Mutating a minibinder against FlgF

The target was the flagellar basal-body rod protein FlgF from Eubacteriales, possibly just one domain of it.

Target sequence: MIRSFYIAGTGMLTQRSKMDVVINNITNSDTTGYKKDQVVTRSFEDMLLDRLNDPSILSQTRVGGQNTGIYVDELSVDFSQGPMQTTEQQTDLAISGDGFFCVRTPQGVRYTRSGNFQVDLNGNLLTQEGYNVLGQNGAPINVGTGEFKVTQDGGVYVNGQAVGRLQIVQFADNTVLRKAGDNLYYPYNGAQPAVMQNPTVAQGMLEGSNLDIGREMAEMLMTNRVYESNQRILQMADDSLSKTVNDIGRF

Starting binder: MSRFSPEELRRFERRLRRLERKLRRIFRRVYEEGGIFSPPELELILREILRHKRENYERRARRR

Here is the predicted structure of the unmutated complex.
Amino acid sequence: MIRSFYIAGTGMLTQRSKMDVVINNITNSDTTGYKKDQVVTRSFEDMLLDRLNDPSILSQTRVGGQNTGIYVDELSVDFSQGPMQTTEQQTDLAISGDGFFCVRTPQGVRYTRSGNFQVDLNGNLLTQEGYNVLGQNGAPINVGTGEFKVTQDGGVYVNGQAVGRLQIVQFADNTVLRKAGDNLYYPYNGAQPAVMQNPTVAQGMLEGSNLDIGREMAEMLMTNRVYESNQRILQMADDSLSKTVNDIGRF
Amino acid sequence: MSRFSPEELRRFERRLRRLERKLRRIFRRVYEEGGIFSPPELELILREILRHKRENYERRARRR
Repeated sequence: MIRSFYIAGTGMLTQRSKMDVVINNITNSDTTGYKKDQVVTRSFEDMLLDRLNDPSILSQTRVGGQNTGIYVDELSVDFSQGPMQTTEQQTDLAISGDGFFCVRTPQGVRYTRSGNFQVDLNGNLLTQEGYNVLGQNGAPINVGTGEFKVTQDGGVYVNGQAVGRLQIVQFADNTVLRKAGDNLYYPYNGAQPAVMQNPTVAQGMLEGSNLDIGREMAEMLMTNRVYESNQRILQMADDSLSKTVNDIGRF
Repeated sequence: MSRFSPEELRRFERRLRRLERKLRRIFRRVYEEGGIFSPPELELILREILRHKRENYERRARRR
């Protein structure tokens, strides 16, 4: 039983995977609404205890009292607010505080903090990738081909007439959200969000990344030093093993 | 060593060049906004990122 953990060593993520996380954060430092990935180190025992208290935990396994000194690294998304930036473009929207825009994709409804939208030739509000932005009735929202106004509560008006309302939702527990690519999120456990009754939406603004680029670059350098040390250790072990096999015919 | 077709290799190289251009724009903005890294340090960071991406690609090729 314990042998299955020793390969994981100090976590569930390899040092290469940690480097990938840091590099992806740096690459997205200028991406609208980007929420950084972070690695959180937890003891394996504490992680399993949290899983046992979760209704989705395996019913039979009890893991208690076993502190073997094994730690796991978990990938988590930091949903803290990024800085708001004025763009003065009518198609740029930002949520202040909690909440997500809803979009329709071939894989179902997805959620985003990225509000750099566009309008197609028919007046439909789309993401940059071409996904329909949804109104409160769960259908695509049409803002027309001319000027439109979005009120703070998400109401959409053309020529003073209401044409729809943006669907802004909130999850009870953001830790169930996973990145689906294209700056979109989905709940891995199928959790249904609640429609926010009092969202705060700003037209003519975009939310920037919540990444501190200087801190992330420093983290990359620190992670790279650990990665290089492990590579040097692996190369020295490989050289020793090769020499041993040649000398004594082992392996 | 090349388990990918020549077309796959060209596609990877194009993606890598696009990433390099994006990172150079980001790093220039960071420097101009008063970042703590000097231009030589930013160049080293860029080279390490590109090297890491290339190593990952090469490891996928070796799994064949």

All structures and outcomes here were computed, not measured, with each mutation judged by comparing predicted interfaces.

1. H to F at position 52, in the binder's second helix, came out far behind the starting design in the prediction. H52 had rested against target R16, M19 and I23 and hydrogen-bonded to target D20. Phenylalanine keeps a ring but cannot make that bond, which may have mattered here, although the mutant could not be placed reliably enough to tell.

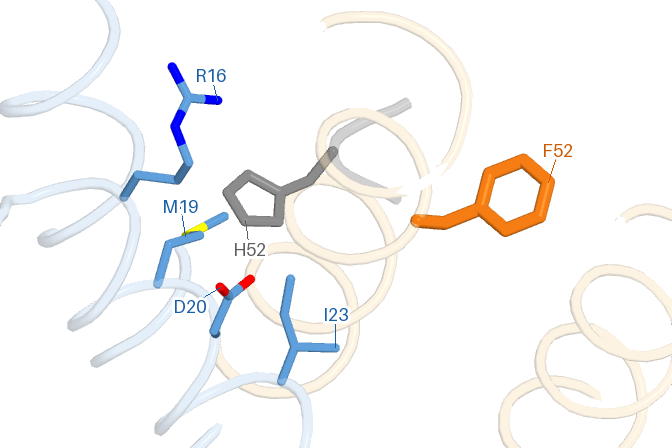
H to F at position 52, overlaid on the earlier pose near target R16, M19, D20 and I23, with the old side chain gray, the new one orange and target residues blue. Here and below, any dashes link polar atoms that lie close in one sampled model; the text goes by what most predictions agree on, which may be fewer bonds.

2. With K to A at position 22, R to K at position 29 and R to K at position 51, computed binding went down sharply. K22, in the first helix, had lain against target T27 and hydrogen-bonded to its backbone, and alanine kept neither contact. K29 gained a salt bridge to target D30, while K51 lost arginine's faint contact with target N224 and E228. Losing K22 is a plausible cause, but the mutations were not separated.

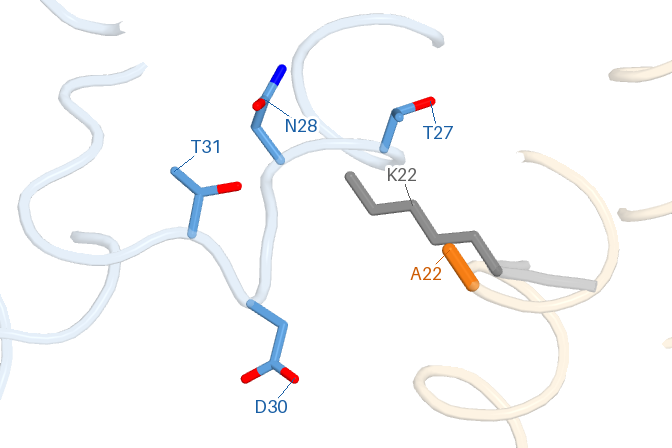
K to A at position 22, with target T27, N28, D30 and T31.

3. The mutant with N to V at position 56 was predicted to bind more weakly. This second-helix asparagine had hydrogen-bonded to target D20, which valine only grazed. The carboxylate probably favors a polar partner here.

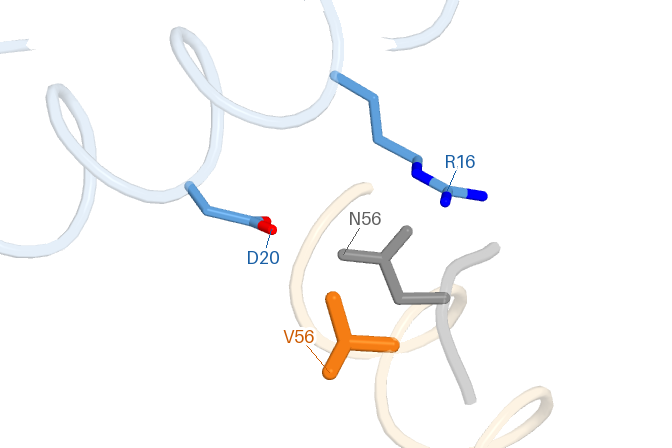
N to V at position 56, with target R16 and D20.

4. F to Y at position 37, in the loop between the binder's helices, left computed binding about level. F37 had leaned on target M217. Tyrosine kept that contact, touched target G214 and L221, and hydrogen-bonded to the backbone of G214 and A218, while binder E48 settled against target N224. The extra contacts brought no clear gain, so the starting design remained the current lead.

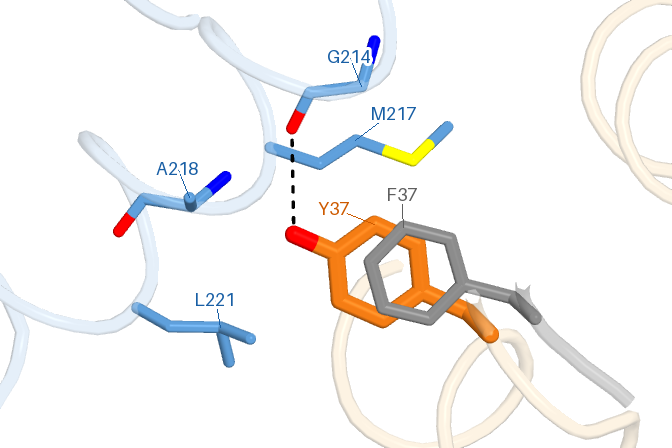
F to Y at position 37, with target G214, M217, A218 and L221.

5. Combining L to E at position 19, K to E at position 22 and F to Y at position 37 put the mutant behind in the prediction. Y37 again made its backbone hydrogen bonds, but neither glutamate held on to target T27 as L19 and K22 had. Since the tyrosine alone was neutral, the glutamates are the likelier cause, perhaps because they brought negative charge near target D30.

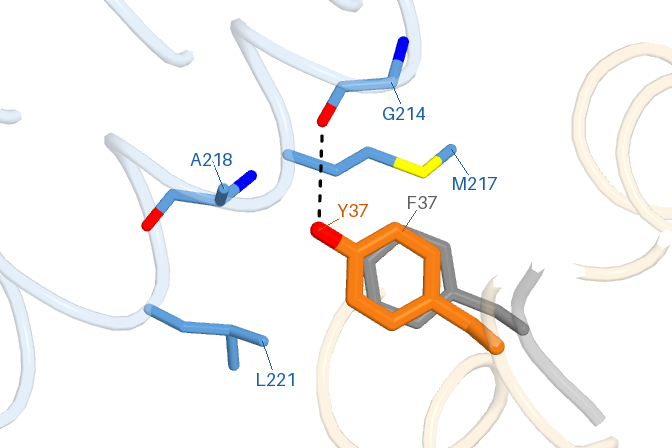
F to Y at position 37 in this mutant, beside target G214, M217, A218 and L221.

6. For K to V at position 22, predicted binding fell steeply. Valine only brushed target T27 and could not replace lysine's hydrogen bond to the backbone. Binder I26 also lost touch with target D30, though F37 picked up target L221. This single mutation suggests that position 22 needs length and a hydrogen-bond donor.

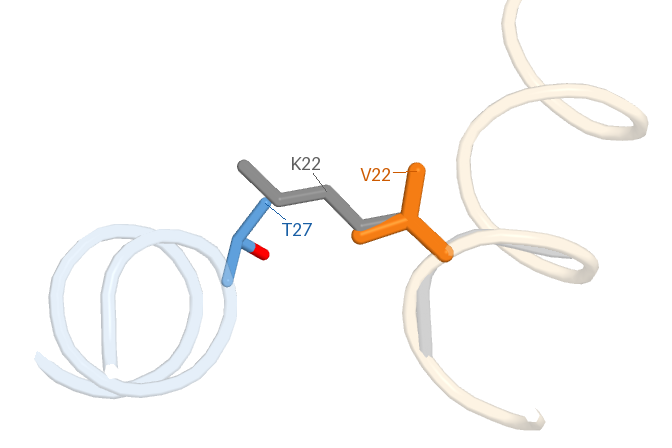
K to V at position 22 near target T27, with the old binder overlaid on the new pose.

7. E to Q at position 48 came out ahead in the prediction. This second-helix glutamate had made only marginal contact with target M220 and N224, whereas glutamine sat against N224. The two side chains are nearly the same size, so removing a negative charge near target E228 may have been what helped. This mutant became the current lead.

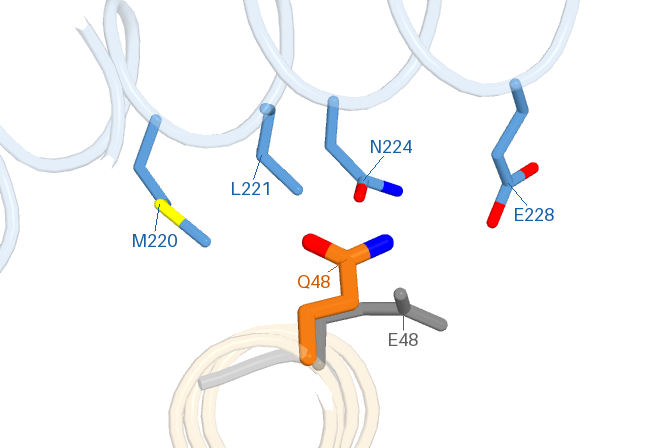
E to Q at position 48, with target M220, L221, N224 and E228.

8. Computed binding dropped below the current lead's with K to R at position 22, I to T at position 49 and H to S at position 52. R22 kept the backbone bond to target T27 and added a salt bridge to target D30. However, T49 lost target I26 and M220, and S52 lost target R16, M19 and D20, leaving both on target I23 alone. Despite some new contacts elsewhere, binder R51, N56 and R59 also let go of their partners. The smaller side chains may have loosened the second helix.

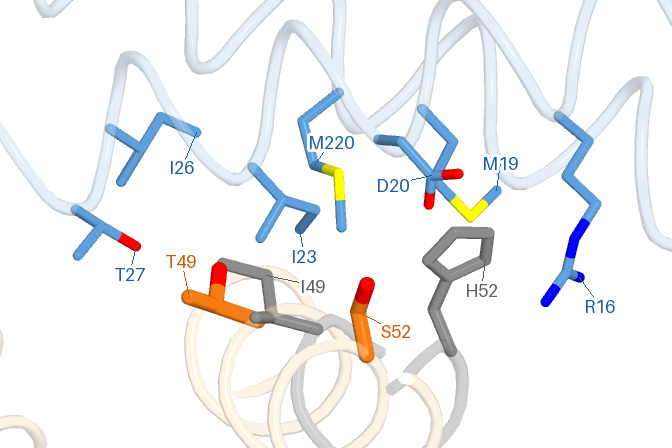
H to S at position 52 and I to T at position 49, with target R16, M19, D20, I23, I26, T27 and M220.

9. A mutant carrying F to Y at position 37, Q to I at position 48 and H to F at position 52 was predicted to bind more tightly than the current lead. Y37 hydrogen-bonded to the backbone of target G214 and A218, though it gave up contact with L221. I48 kept target N224 and added M220, a natural partner for a hydrophobic side chain. F52 covered target R16, M19, D20 and I23 without histidine's hydrogen bond, and binder I49 lost target I26.

The phenylalanine had fared badly alone in mutant 1, so its effect apparently depended on the other residues present. I48 was never tested alone, and no single mutation can take the credit. All three were carried forward in the new current lead.

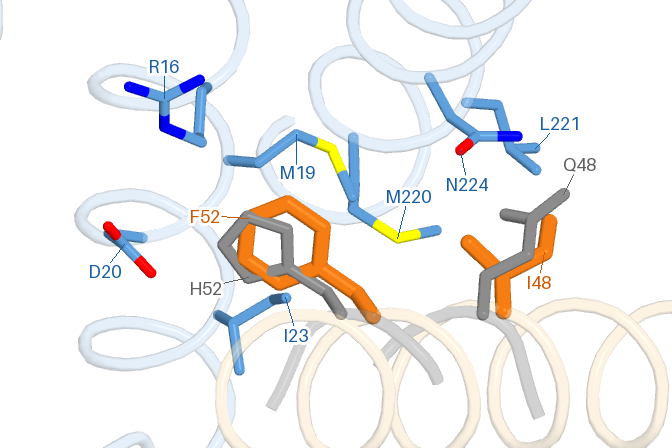
H to F at position 52 and Q to I at position 48, with target R16, M19, D20, I23, M220, L221 and N224.

10. R to W at position 29 sent computed binding far down. In the current lead, this first-helix arginine formed a salt bridge with target D30. Tryptophan is neutral and bulky, and the mutant had no dependable pose. Mutant 14 later lost the same bridge at little cost, so the large ring may have been the greater problem.

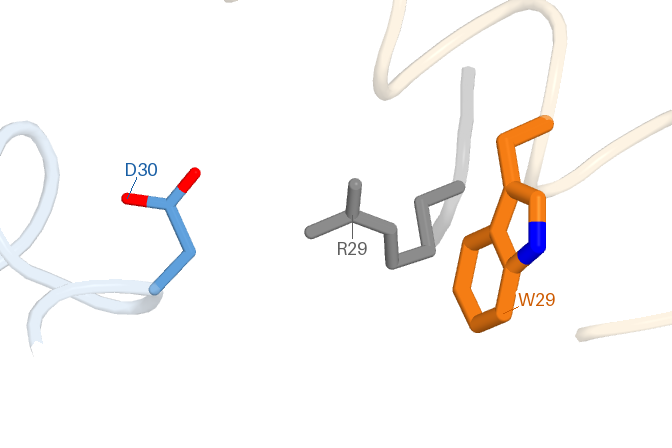
R to W at position 29, overlaid on the earlier pose near target D30.

11. S to T at position 5, I to E at position 36 and Y to F at position 37 together finished far behind in the prediction, with no trustworthy placement. Loop residues S5 and I36 had no lasting target contacts. Removing the Y37 hydroxyl ruled out its backbone bonds, but earlier designs had managed with phenylalanine. A charge at position 36 may instead have disturbed the loop.

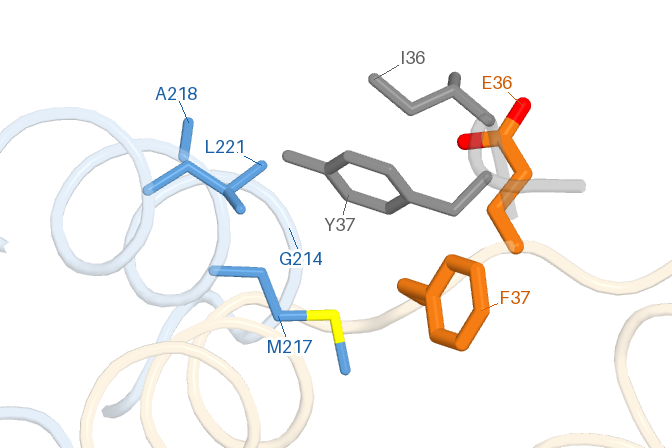
Y to F at position 37 and I to E at position 36, overlaid on the earlier pose near target G214, M217, A218 and L221.

12. Much weaker binding was predicted for L to K at position 23, R to Y at position 25 and K to N at position 53. R25 had formed a salt bridge with target D30, L23 had skimmed target I26 and T27, and K53 had just reached target I23. The mutant's pose was uncertain. Either losing the bridge or putting a charge in place of the leucine could have contributed.

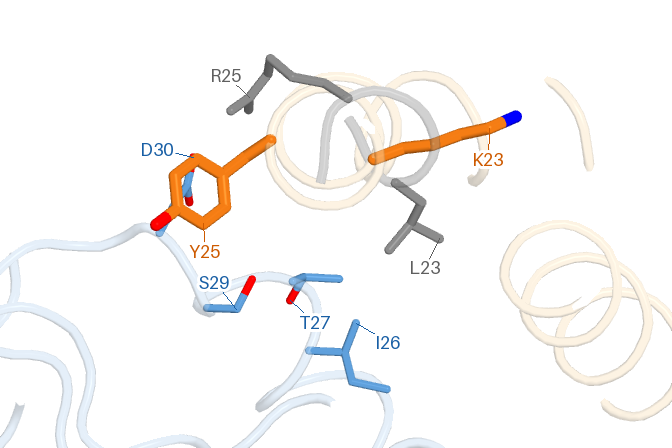
L to K at position 23 and R to Y at position 25, with target I26, T27, S29 and D30.

13. With I to T at position 26, Y to W at position 37 and I to F at position 49, the mutant fell far behind in the prediction. T26 kept only glancing contacts where isoleucine had rested on target T27 and D30. W37 lay on target M217, A218 and L221 without the backbone bonds, and F49 spread onto target I26 and T27. Some contacts appeared elsewhere, but binder K22, F27 and F52 each lost one. The larger rings may have shifted the fit.

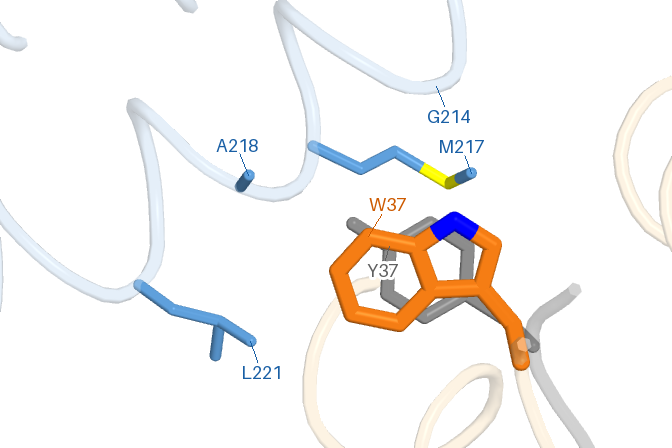
Y to W at position 37, with target G214, M217, A218 and L221.

14. L to R at position 9 made essentially no difference to computed binding. Neither side chain, early in the first helix, had a steady hold on the target. The salt bridge from binder R29 to target D30 disappeared without evident cost. The current lead was kept.

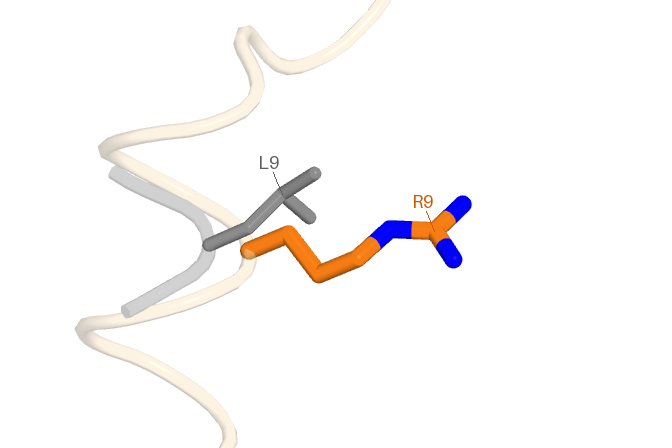
L to R at position 9, with no target residue close enough to draw.

15. Predicted binding went down heavily with L to A at position 23, and no convincing pose emerged. The leucine's light contact with target I26 and T27 hardly explains that. It may support the binder's own helix packing, which would also fit mutant 12.

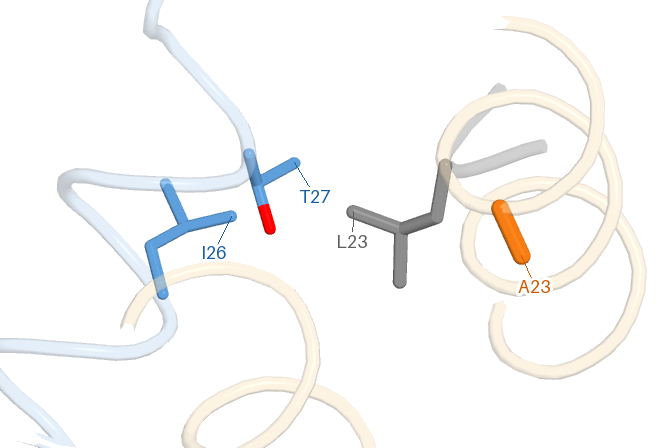
L to A at position 23, overlaid on the earlier pose near target I26 and T27.

16. S to P at position 2, I to E at position 36 and R to A at position 63 left the mutant far behind in the prediction, without a reliable pose. None of the original residues held the target steadily, so contacts offer no explanation. The glutamate at position 36 was shared with mutant 11, making it a suspect, though it was never tried alone.

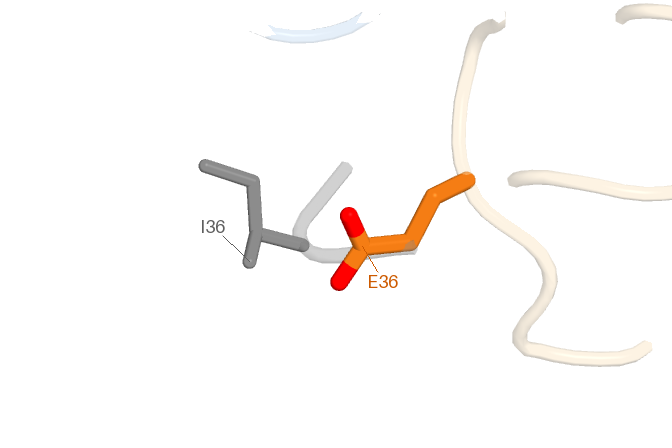
I to E at position 36, overlaid on the earlier pose, with no target residue in drawing range.

17. The combination of L to H at position 19, I to L at position 26 and I to H at position 45 was predicted to bind far more weakly. H19 scarcely reached target T27, and L26 traded target T27 and D30 for target I26. H45 kept isoleucine's contacts with target M217, M220 and L221 and added a hydrogen bond to the M217 backbone. A polar ring may suit that greasy patch poorly, but the first-helix losses could matter as much.

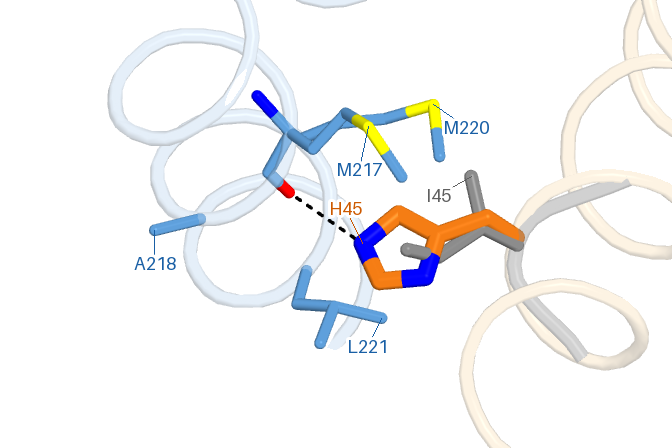
I to H at position 45, with target M217, A218, M220 and L221.

The best design overall was mutant 9, which came out far ahead of the start in the prediction, with a confidently modelled interface. Its net mutations were F to Y at position 37, E to I at position 48 and H to F at position 52.

Final binder: MSRFSPEELRRFERRLRRLERKLRRIFRRVYEEGGIYSPPELELILRIILRFKRENYERRARRR

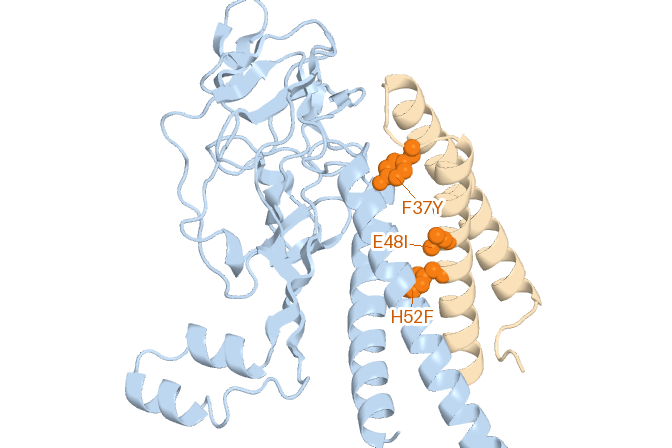
The final complex, with the target pale blue, the binder pale orange and the side chains that differ from the start as orange spheres.

Against this target, the predictions favor a hydrophobic center with polar contacts around it. Binder F27, V30, L42, I45 and I49 covered target I23, I26, I213, M217, M220 and L221, while L19 and I26 rested on target T27. Position 48 did best uncharged. Y37 and F52 were favored in combination with I48, but neither helped alone.

At the edges, the predictions favor a long donor such as K22 for the backbone of target T27, and a polar residue such as N56 for target D20. The best design also paired R25 and R29 with target D30, and R51 with target E228. They argue against shortening K22 or L23 and against tryptophan at position 29. Less certainly, since these came in groups, they disfavor acidic residues at positions 19, 22 and 36, small polar ones at 26, 49 and 52, histidine at 45, and larger rings at 37 and 49.